# Editing an antibody against a CHC2-type zinc finger protein

How does an antibody grip a surface made mostly of loops, where glutamines, arginines and exposed backbone lie beside aromatic rings and a methionine? Covering the nonpolar groups usually helps, but any polar group buried with them needs a partner to replace water. This is the problem posed by our target, a zinc finger CHC2-type domain-containing protein from Paraburkholderia.

The target sequence: MPSDIIAVVSQFVSLQQGLRAYWGRCPFHDERGMTHFSVNPATQRFYCFGCGRGGGVDDFLRYIEERGKQR

The starting antibody Fv: VH: EVKLLESGGGLVQPGGSQKLSCAASGFTFSNYYMSWVRQAPGKGLEWIGEIDLKGTTTNYTPSLKDKFIISRDNAKNTLYLQMSKVRSEDTALYYCARNEPEDSDYWGQGTTLTVSS VL: DIVMTQAAFSNPVTLGTSASISCRSSKSLVLIKGITRLYWYLQKPGQSPQLLIYQGSYRFSGVPDRFSSSGSGTDFTLRISRVEAEDVGVYYCAQGLEYPITFGGGTKLEIK

Computed backbone of the complex, before any changes:
Amino acid sequence: MPSDIIAVVSQFVSLQQGLRAYWGRCPFHDERGMTHFSVNPATQRFYCFGCGRGGGVDDFLRYIEERGKQR
Amino acid sequence: EVKLLESGGGLVQPGGSQKLSCAASGFTFSNYYMSWVRQAPGKGLEWIGEIDLKGTTTNYTPSLKDKFIISRDNAKNTLYLQMSKVRSEDTALYYCARNEPEDSDYWGQGTTLTVSS
Amino acid sequence: DIVMTQAAFSNPVTLGTSASISCRSSKSLVLIKGITRLYWYLQKPGQSPQLLIYQGSYRFSGVPDRFSSSGSGTDFTLRISRVEAEDVGVYYCAQGLEYPITFGGGTKLEIK
């Protein structure tokens, strides 16, 4: 079974429940922004309305690794 | 139905401490960020702060950060506001609220803190 | 912090006519893909605030369609068509873009 995106992302981001998506603070960029990072369980995709990064579980994990190198 | 009920207000001496509670029901409390908002008599709304799902991260209005501590007990479905060194300007109606960035915003009825001078 | 500015009073209106309430933010509230982190609340006398408009222009559940919001970036207008007596209260705009969350000072709707 491929990993559920909510389960994977929740290890890095406090995701609060919404109507169709979960929301949290984006783990990829440093801003004073509120919870503009979305994870849609139906599509298994994330998207940050603050920085524009999005994708599936594999993209999420790649961005997490890249965060440590792009400072 | 979502319900939020604040309690713990009342009369407090200047320089004193007070802890407010907000009992939540009708939803899975641990799945939502929660916040406190206050309103001084005759004044507008002032956001106090927000706490994440587990209480790992809290955000506060900067001027209130050292006076107020937000915490939660997910086993009891309860949000807390610990206030210290209260002054007369902390007299207000204190609301708890369930945050959601899209379209959910539930408020309790509020509990009144009165700081005597 | 983002400053939200409102006049303390609206122009008084006659029941059944339209009212407009303005709000200005010190910073654009628009995110990527046009998501706008602006909210409108009504506080009727003696009541808790109630959400009217979220995400810039969407009506919250149960809010009559005579309430609408428009604007761009930093200037927003809440419009109330066919004002009714139960619309009396104080209207607050708020931003949810950055911490800390901030409210406008509130605009009291006055009926002639």

Every structure and every shift in binding here comes from computation, not from experiment. Residues are numbered sequentially along each chain, not by an antibody scheme. Each candidate is compared with its parent sequence, the best design so far.

## Heavy-chain aspartate 103 to glutamate, light-chain leucine 31 to arginine

This candidate is strongly disfavored by the calculation. In the parent sequence, heavy-chain Asp103 in CDR-H3 rests against target Leu19, and light-chain Leu31 in CDR-L1 against target His36 and Phe49. The candidate cannot be placed reliably, so its contacts are unknown. A long, charged side chain may fit poorly against those rings, but either edit could be responsible. Neither is kept.

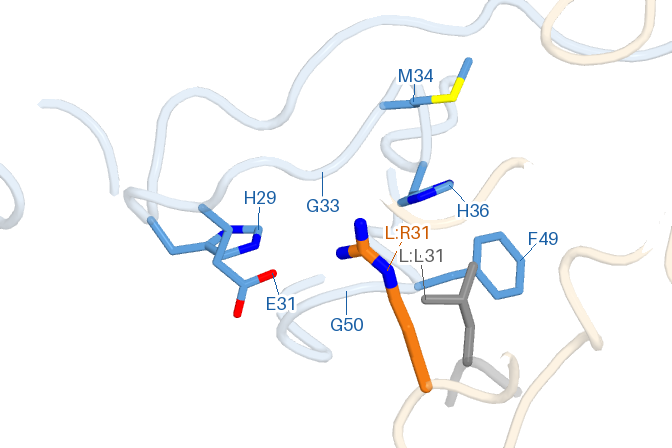
Light-chain leucine 31 to arginine, overlaid on the parent pose near target His36 and Phe49, with the old side chain gray, the new one orange and target residues blue. Here and below, any dashes link polar atoms that lie close in one sampled model; the text counts only contacts that most of the models share.

## Light-chain leucine 31 to phenylalanine and isoleucine 101 to leucine

The calculation strongly disfavors this pair, and the parent sequence stands. Light-chain Leu31 meets target His36 and Phe49, while light-chain Ile101 in CDR-L3 touches target Met34. No dependable structure emerges after the edits. Both preserve nonpolar character, which suggests that shape matters at one or both positions.

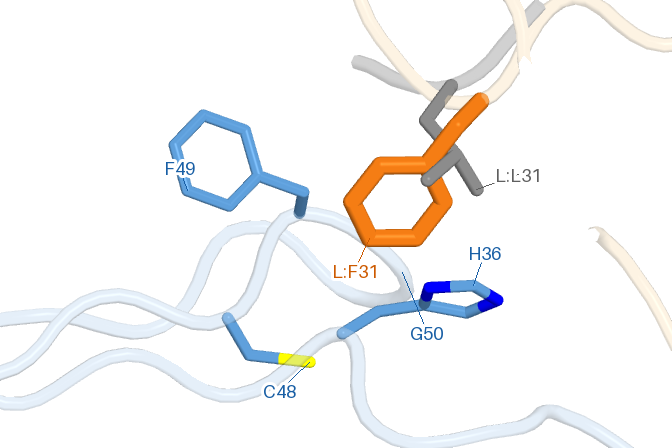
Light-chain leucine 31 to phenylalanine, overlaid on the parent pose beside target His36 and Phe49.

## Heavy-chain tyrosine 32 to serine and proline 101 to methionine

These edits are disfavored and are dropped. Heavy-chain Tyr32 in CDR-H1 lies against target Gln17, whereas serine only grazes target Gln16. In CDR-H3, methionine keeps the proline's contact with target Trp23 and adds target Gln16 and Thr35. However, heavy-chain Asn31 loses its backbone hydrogen bond to target Gln17, and heavy-chain Asp52 lets go of target Ser14. The losses plausibly outweigh the added packing.

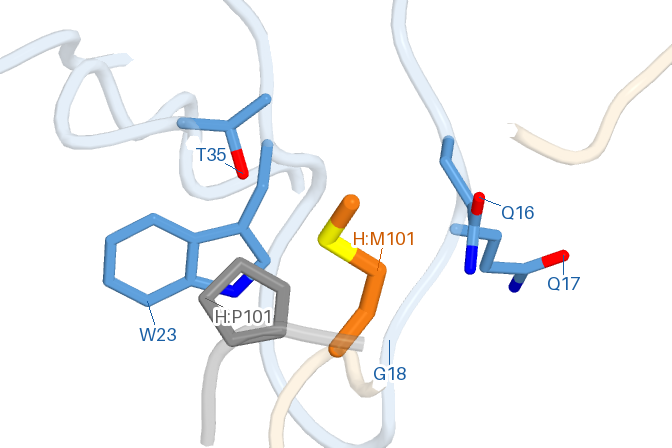
Heavy-chain proline 101 to methionine, with target Gln16, Trp23 and Thr35.

## Heavy-chain tyrosine 32 to serine and proline 101 to leucine

This version is strongly disfavored, leaving the parent sequence unchanged. The original residues contact target Gln17 and Trp23, respectively, but the new complex is too uncertain to read. Since the previous candidate shares the serine, the further decline points to leucine, whose branched side chain may be harder to accommodate than flexible methionine or compact proline.

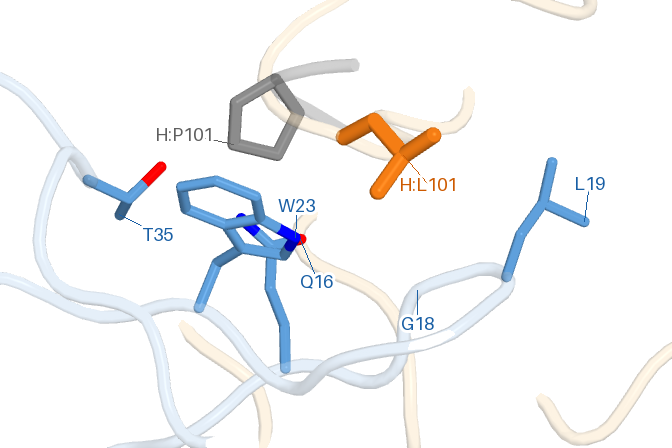
Heavy-chain proline 101 to leucine, overlaid on the parent pose near target Gln16, Trp23 and Thr35.

## Light-chain isoleucine 32 to valine and arginine 37 to valine

The calculation disfavors these CDR-L1 edits, and neither is retained. Light-chain Ile32 touches target Phe49 and Cys51 and pairs its backbone with that of Phe49. Light-chain Arg37 hydrogen-bonds to target His36 and the backbone of target Thr35. Valine's side chain cannot make such bonds, a possible cause, although there is no trustworthy model to inspect.

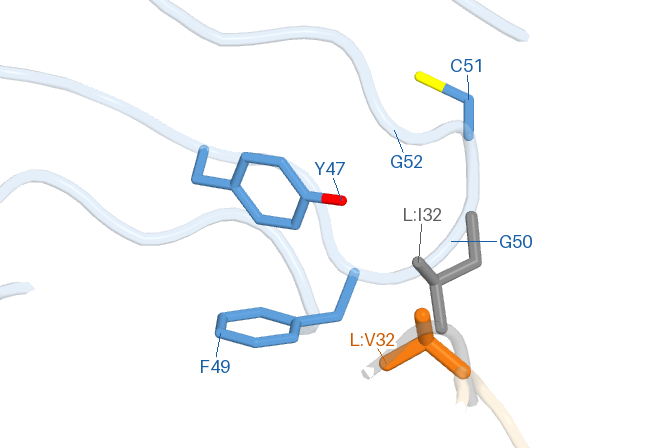
Light-chain isoleucine 32 to valine, overlaid on the parent pose beside target Phe49 and Cys51.

## Heavy-chain leucine 53 to phenylalanine, light-chain tyrosine 99 to arginine

Strongly disfavored by the calculation, this candidate is set aside. Heavy-chain Leu53 in CDR-H2 lies along target Ser14, Leu15 and Gln16. Light-chain Tyr99 in CDR-L3 covers target Arg25, Gly33 and Met34, and its backbone bonds to target Arg32. The new arrangement is unresolved. Repulsion among arginines is one possible cost, and crowding by phenylalanine is another.

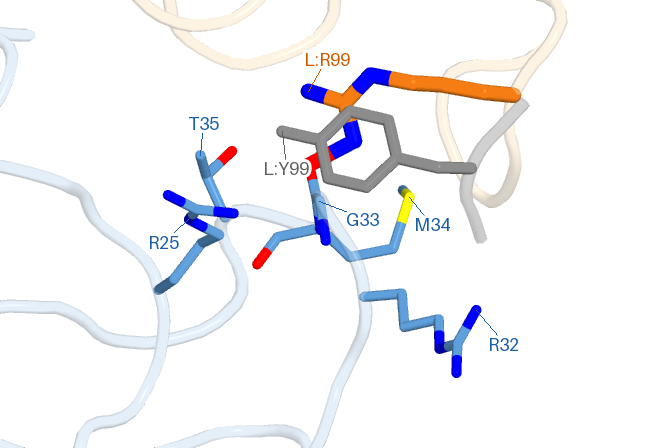
Light-chain tyrosine 99 to arginine, with target Arg25, Arg32 and Met34.

## Heavy-chain glutamate 100 to asparagine, light-chain isoleucine 32 to histidine

The calculation favors this candidate, which becomes the parent sequence. Heavy-chain Glu100 in CDR-H3 only skims target Gln16 through Gly18, while the shorter, neutral asparagine settles against Gln16. Light-chain His32 keeps the backbone bond to target Phe49 and the packing on Phe49 and Cys51, then extends to target Tyr47, Gly50 and Gly52. A flat ring may suit the backbone that glycines leave exposed. Either edit could supply the gain, which comes despite a lost hydrogen bond between heavy-chain Asp52 and target Ser14.

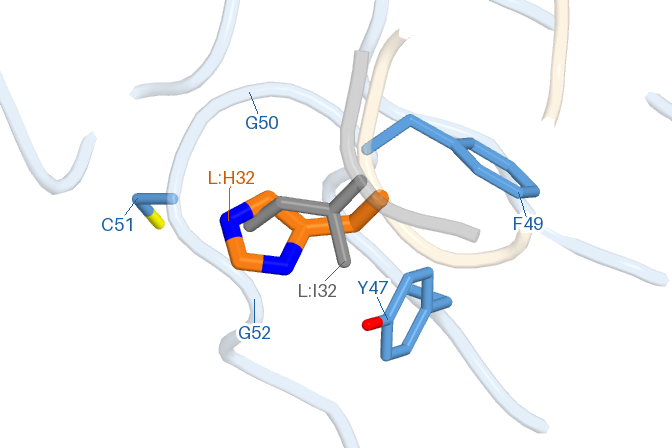
Light-chain isoleucine 32 to histidine, with target Tyr47 and Phe49 through Gly52.

## Light-chain lysine 33 to tyrosine and tyrosine 54 to phenylalanine

This pair is disfavored and goes no further. Light-chain Lys33 in CDR-L1 lies against target Tyr47 and Phe49. Tyrosine keeps only the Tyr47 contact, and neighboring light-chain His32 loses its own contact with that ring. At light-chain framework position 54, a faint touch on target Leu19 and Arg20 fades. Lysine's flexible chain may fit the aromatic pair better than another ring does.

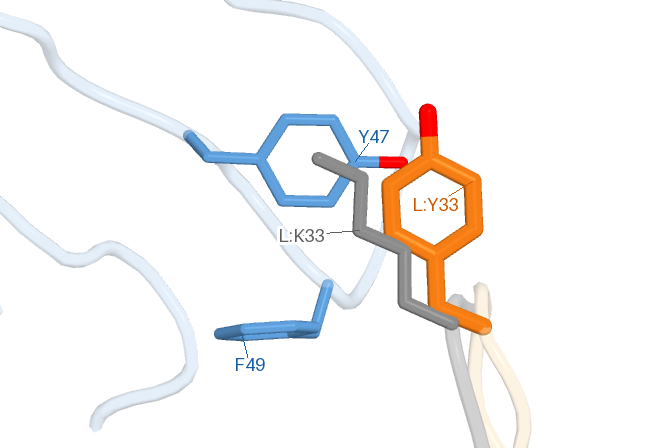
Light-chain lysine 33 to tyrosine, with target Tyr47 and Phe49.

## Light-chain isoleucine 35 to proline and tyrosine 99 to methionine

The calculation strongly disfavors the combination, so the parent sequence stays. Light-chain Ile35 in CDR-L1 contacts target Phe49, and light-chain Tyr99 spans target Arg25, Gly33 and Met34. Where their replacements sit is uncertain. Proline may distort CDR-L1, but its effect cannot be separated from that of methionine.

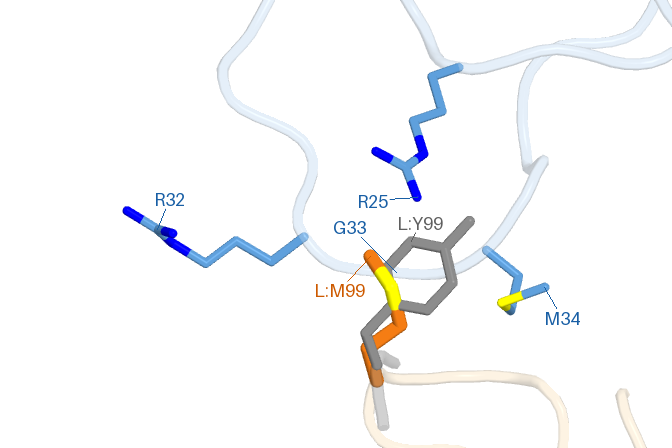
Light-chain tyrosine 99 to methionine, with target Arg25, Gly33 and Met34.

## Heavy-chain asparagine 99 to isoleucine, light-chain glycine 96 to leucine

Together these edits are favored, and both enter the parent sequence. Light-chain Gly96 in CDR-L3 scarcely reaches target Met34 and His36, whereas leucine packs against Met34, a natural nonpolar partner. In CDR-H3, heavy-chain Asn99 brushes target Gln16, and isoleucine has no persistent target contact.

Elsewhere, the backbone of heavy-chain Tyr33 gains a hydrogen bond to target Gln16, while heavy-chain Pro101 leaves target Trp23 and heavy-chain Glu102 leaves target Leu19. Covering the methionine is an appealing explanation, though isoleucine could contribute indirectly by reshaping its loop.

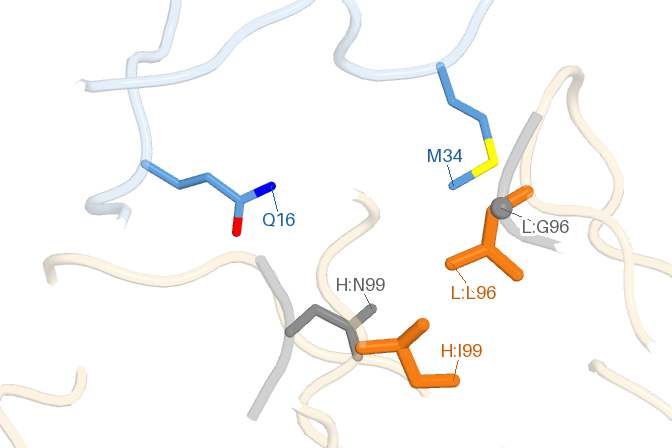
Light-chain glycine 96 to leucine and heavy-chain asparagine 99 to isoleucine, with target Met34 and Gln16.

## Heavy-chain tyrosine 33 to isoleucine, light-chain leucine 31 to isoleucine

This candidate is strongly disfavored and is discarded. Heavy-chain Tyr33 in CDR-H1 covers target Ser14, Gln16 and Thr35 and hydrogen-bonds to the first two. Isoleucine retains only packing on target Gln16, which heavy-chain Tyr32 now also touches. Light-chain Ile31 still meets target His36 and Phe49. The visible losses suggest that the missing ring matters, although altered branching in the light chain may also cost something.

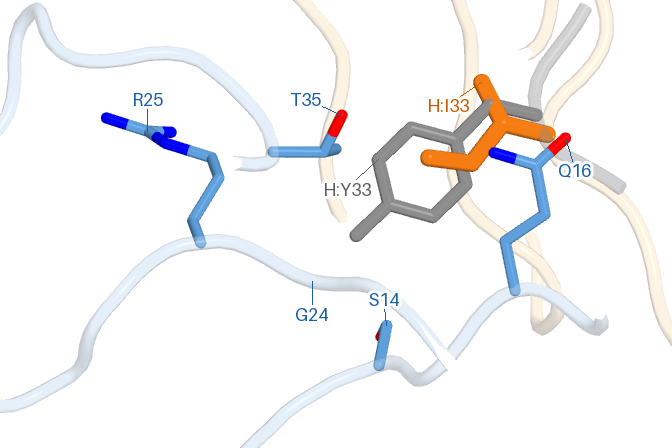
Heavy-chain tyrosine 33 to isoleucine, with target Ser14, Gln16 and Thr35.

## Heavy-chain tyrosine 32 to asparagine, light-chain arginine 37 to threonine

The calculation strongly disfavors these edits, and neither is adopted. In the parent sequence, heavy-chain Tyr32 leans on target Gln17, and light-chain Arg37 both touches and hydrogen-bonds to target His36. The shorter replacements may fail to reach these partners, but the candidate's placement is too doubtful to tell.

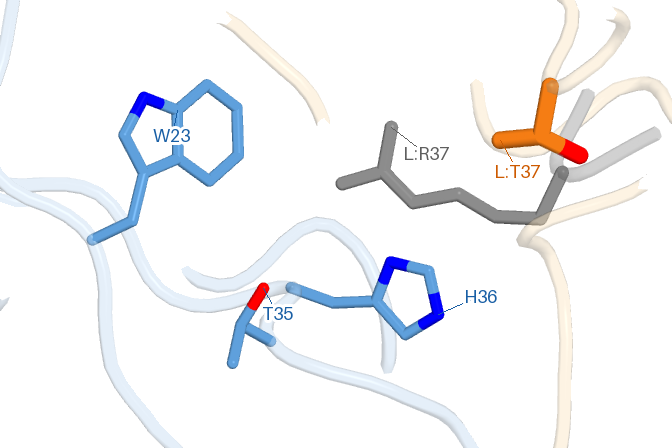
Light-chain arginine 37 to threonine, with target Trp23, Thr35 and His36.

## Heavy-chain aspartate 103 to serine, light-chain leucine 97 to valine

The calculation is roughly indifferent, so the parent sequence remains. Serine largely gives up the aspartate's contact with target Leu19. Light-chain Val97 in CDR-L3 preserves the hydrogen bonds to target Met34 and His36, presumably because they come from its backbone. Heavy-chain Tyr32, Asn100 and Pro101 gain interactions with target Gln17, Gln16 and Trp23, respectively, while heavy-chain Tyr33 loses its backbone bond to target Gln16. Added contacts need not improve predicted binding.

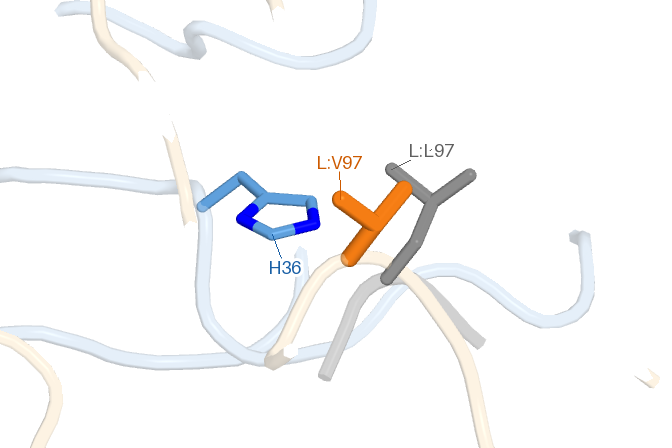
Light-chain leucine 97 to valine, with target His36.

## Light-chain leucine 31 to proline and arginine 37 to valine

This pair is strongly disfavored and is not kept. Light-chain Pro31 touches target Gly50 in place of His36 and Phe49, and light-chain Val37 loses the arginine's hold on target His36. Light-chain His32 also stops packing against target Phe49, and heavy-chain Asp103 against target Leu19. The CDR-L1 grip appears to loosen broadly, beyond what new contacts from heavy-chain Asn100 and Pro101 can repay.

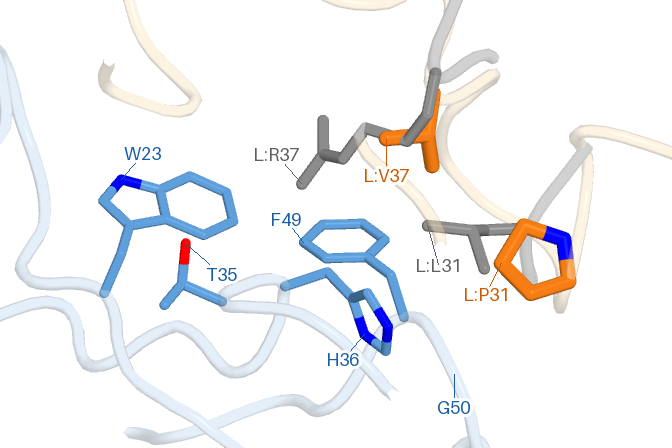
Light-chain leucine 31 to proline and arginine 37 to valine, with target His36, Phe49 and Gly50.

## Heavy-chain tyrosine 32 to tryptophan and aspartate 52 to isoleucine

The calculation disfavors this candidate, and the parent sequence holds. Tryptophan lies against target Gln17 as tyrosine does. In the current parent model, heavy-chain Asp52 in CDR-H2 touches and hydrogen-bonds to target Ser14, which isoleucine hardly reaches. Heavy-chain Asn100 gains a bond to target Gln16. A nonpolar group beside the serine may be a poor match, though the larger ring could also be at fault.

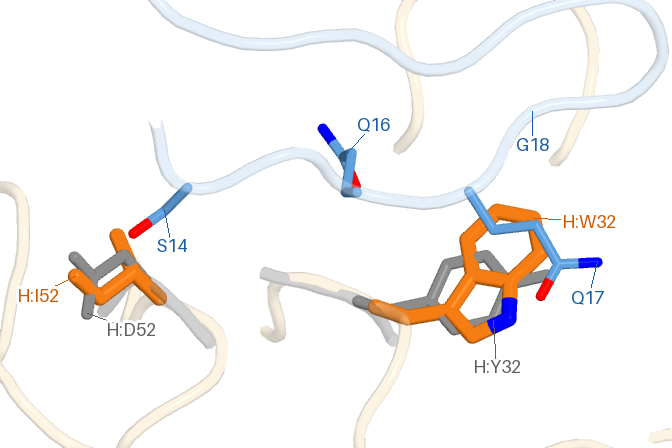
Heavy-chain tyrosine 32 to tryptophan and aspartate 52 to isoleucine, with target Ser14 and Gln17.

## Heavy-chain leucine 53 to proline, light-chain leucine 97 to proline

Strongly disfavored as a pair, the prolines are left behind. Heavy-chain position 53 keeps its contact with target Ser14 but loses target Gln16. Light-chain Pro97 loses the backbone hydrogen bonds to target Met34 and His36 that both leucine and valine make. Proline has no amide hydrogen and restricts backbone geometry, which plausibly explains the difference. Light-chain Arg37 also loses its bond to target His36, and heavy-chain Tyr33 loses interactions with target Ser14 and Gln16.

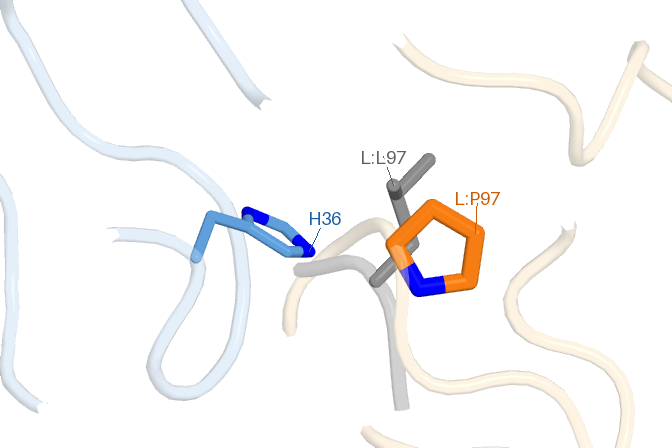
Light-chain leucine 97 to proline, with target His36.

## Heavy-chain tyrosine 33 to phenylalanine, light-chain tyrosine 99 to proline

This candidate is neither clearly favored nor disfavored, and the parent sequence is retained. Heavy-chain Phe33 loses the hydrogen bond to the backbone of target Ser14 but still covers target Ser14, Gln16 and Thr35, suggesting that the ring matters more than the hydroxyl. Light-chain Pro99 keeps target Gly33 and Met34 while releasing Arg25 and Arg32, and light-chain Leu97 loses its bond to target Met34. Compensation may come at target Arg25, which gains a salt bridge with heavy-chain Glu50 and contact with heavy-chain Thr57.

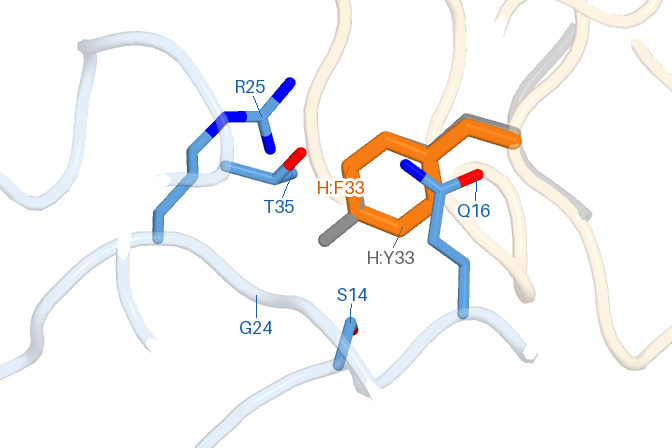
Heavy-chain tyrosine 33 to phenylalanine, with target Ser14, Gln16 and Thr35.

## Heavy-chain aspartate 103 to serine, light-chain isoleucine 35 to leucine

The calculation favors this pair, and both edits are carried forward. Where light-chain Ile35 touches only target Phe49, leucine bridges target Phe49 and Trp23. Serine again leaves just a faint contact with target Leu19. Heavy-chain Tyr32 gains a hydrogen bond to target Gln17, and heavy-chain Pro101 and Glu102 gain packing on target Trp23 and Gly18, respectively. Light-chain Tyr99 loses its backbone bond to target Arg32. The same serine appears in an earlier neutral candidate, so leucine's reach is the likelier source of the gain, although neither edit is tested alone.

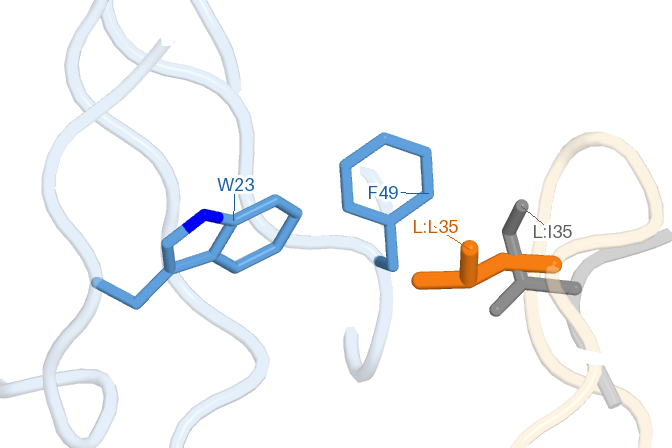
Light-chain isoleucine 35 to leucine, with target Trp23 and Phe49.

## What this target wants from a binder

That last candidate is the best overall, strongly favored over the start and with a confidently predicted interface. It carries heavy-chain Ile99, Asn100 and Ser103, and light-chain His32, Leu35 and Leu96.

Its sequence: VH: EVKLLESGGGLVQPGGSQKLSCAASGFTFSNYYMSWVRQAPGKGLEWIGEIDLKGTTTNYTPSLKDKFIISRDNAKNTLYLQMSKVRSEDTALYYCARINPESSDYWGQGTTLTVSS VL: DIVMTQAAFSNPVTLGTSASISCRSSKSLVLHKGLTRLYWYLQKPGQSPQLLIYQGSYRFSGVPDRFSSSGSGTDFTLRISRVEAEDVGVYYCAQLLEYPITFGGGTKLEIK

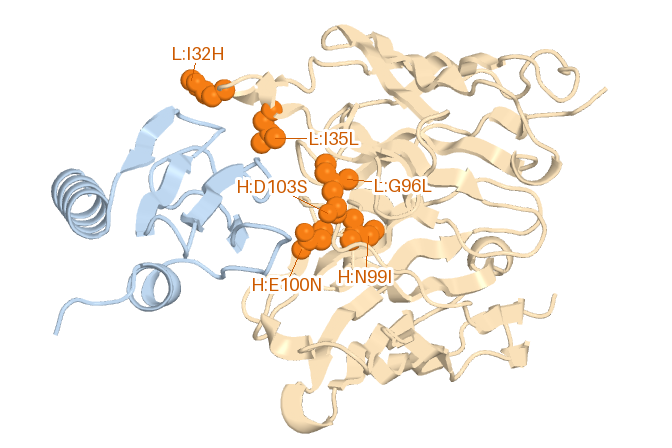
The whole final complex, with the target pale blue, the binder pale orange and side chains that differ from the start as orange spheres.

Because the edits come in pairs, preferences at single positions are inferences. Around target Trp23, His36, Tyr47 and Phe49, the predictions favor a closely fitted CDR-L1: leucines at light-chain positions 31 and 35, a flat histidine at 32, a flexible lysine at 33 and a long hydrogen-bond donor, arginine, at 37. Around target Met34, they favor nonpolar packing from light-chain Leu96, Tyr99 and Ile101, with a backbone free to hydrogen-bond at light-chain position 97.

Along target Ser14 through Ala21, the predictions favor rings combined with polar partners. Heavy-chain Tyr32, Leu53 and an aromatic residue at position 33 supply packing, while heavy-chain Asn31 and Asn100 hydrogen-bond to the target glutamines. Heavy-chain Glu102 bonds to target Trp23 and to the target backbone from Leu19 through Ala21.

The calculations argue against replacing light-chain Leu31 or heavy-chain Tyr32 and Leu53, shortening light-chain Arg37, or removing the ring at heavy-chain position 33. They also disfavor candidates with proline at light-chain positions 31, 35 or 97, although one with proline at light-chain position 99 is tolerated. Overall, they favor extending packing over the target's rings and methionine while preserving the hydrogen bonds around target His36 and Gln17.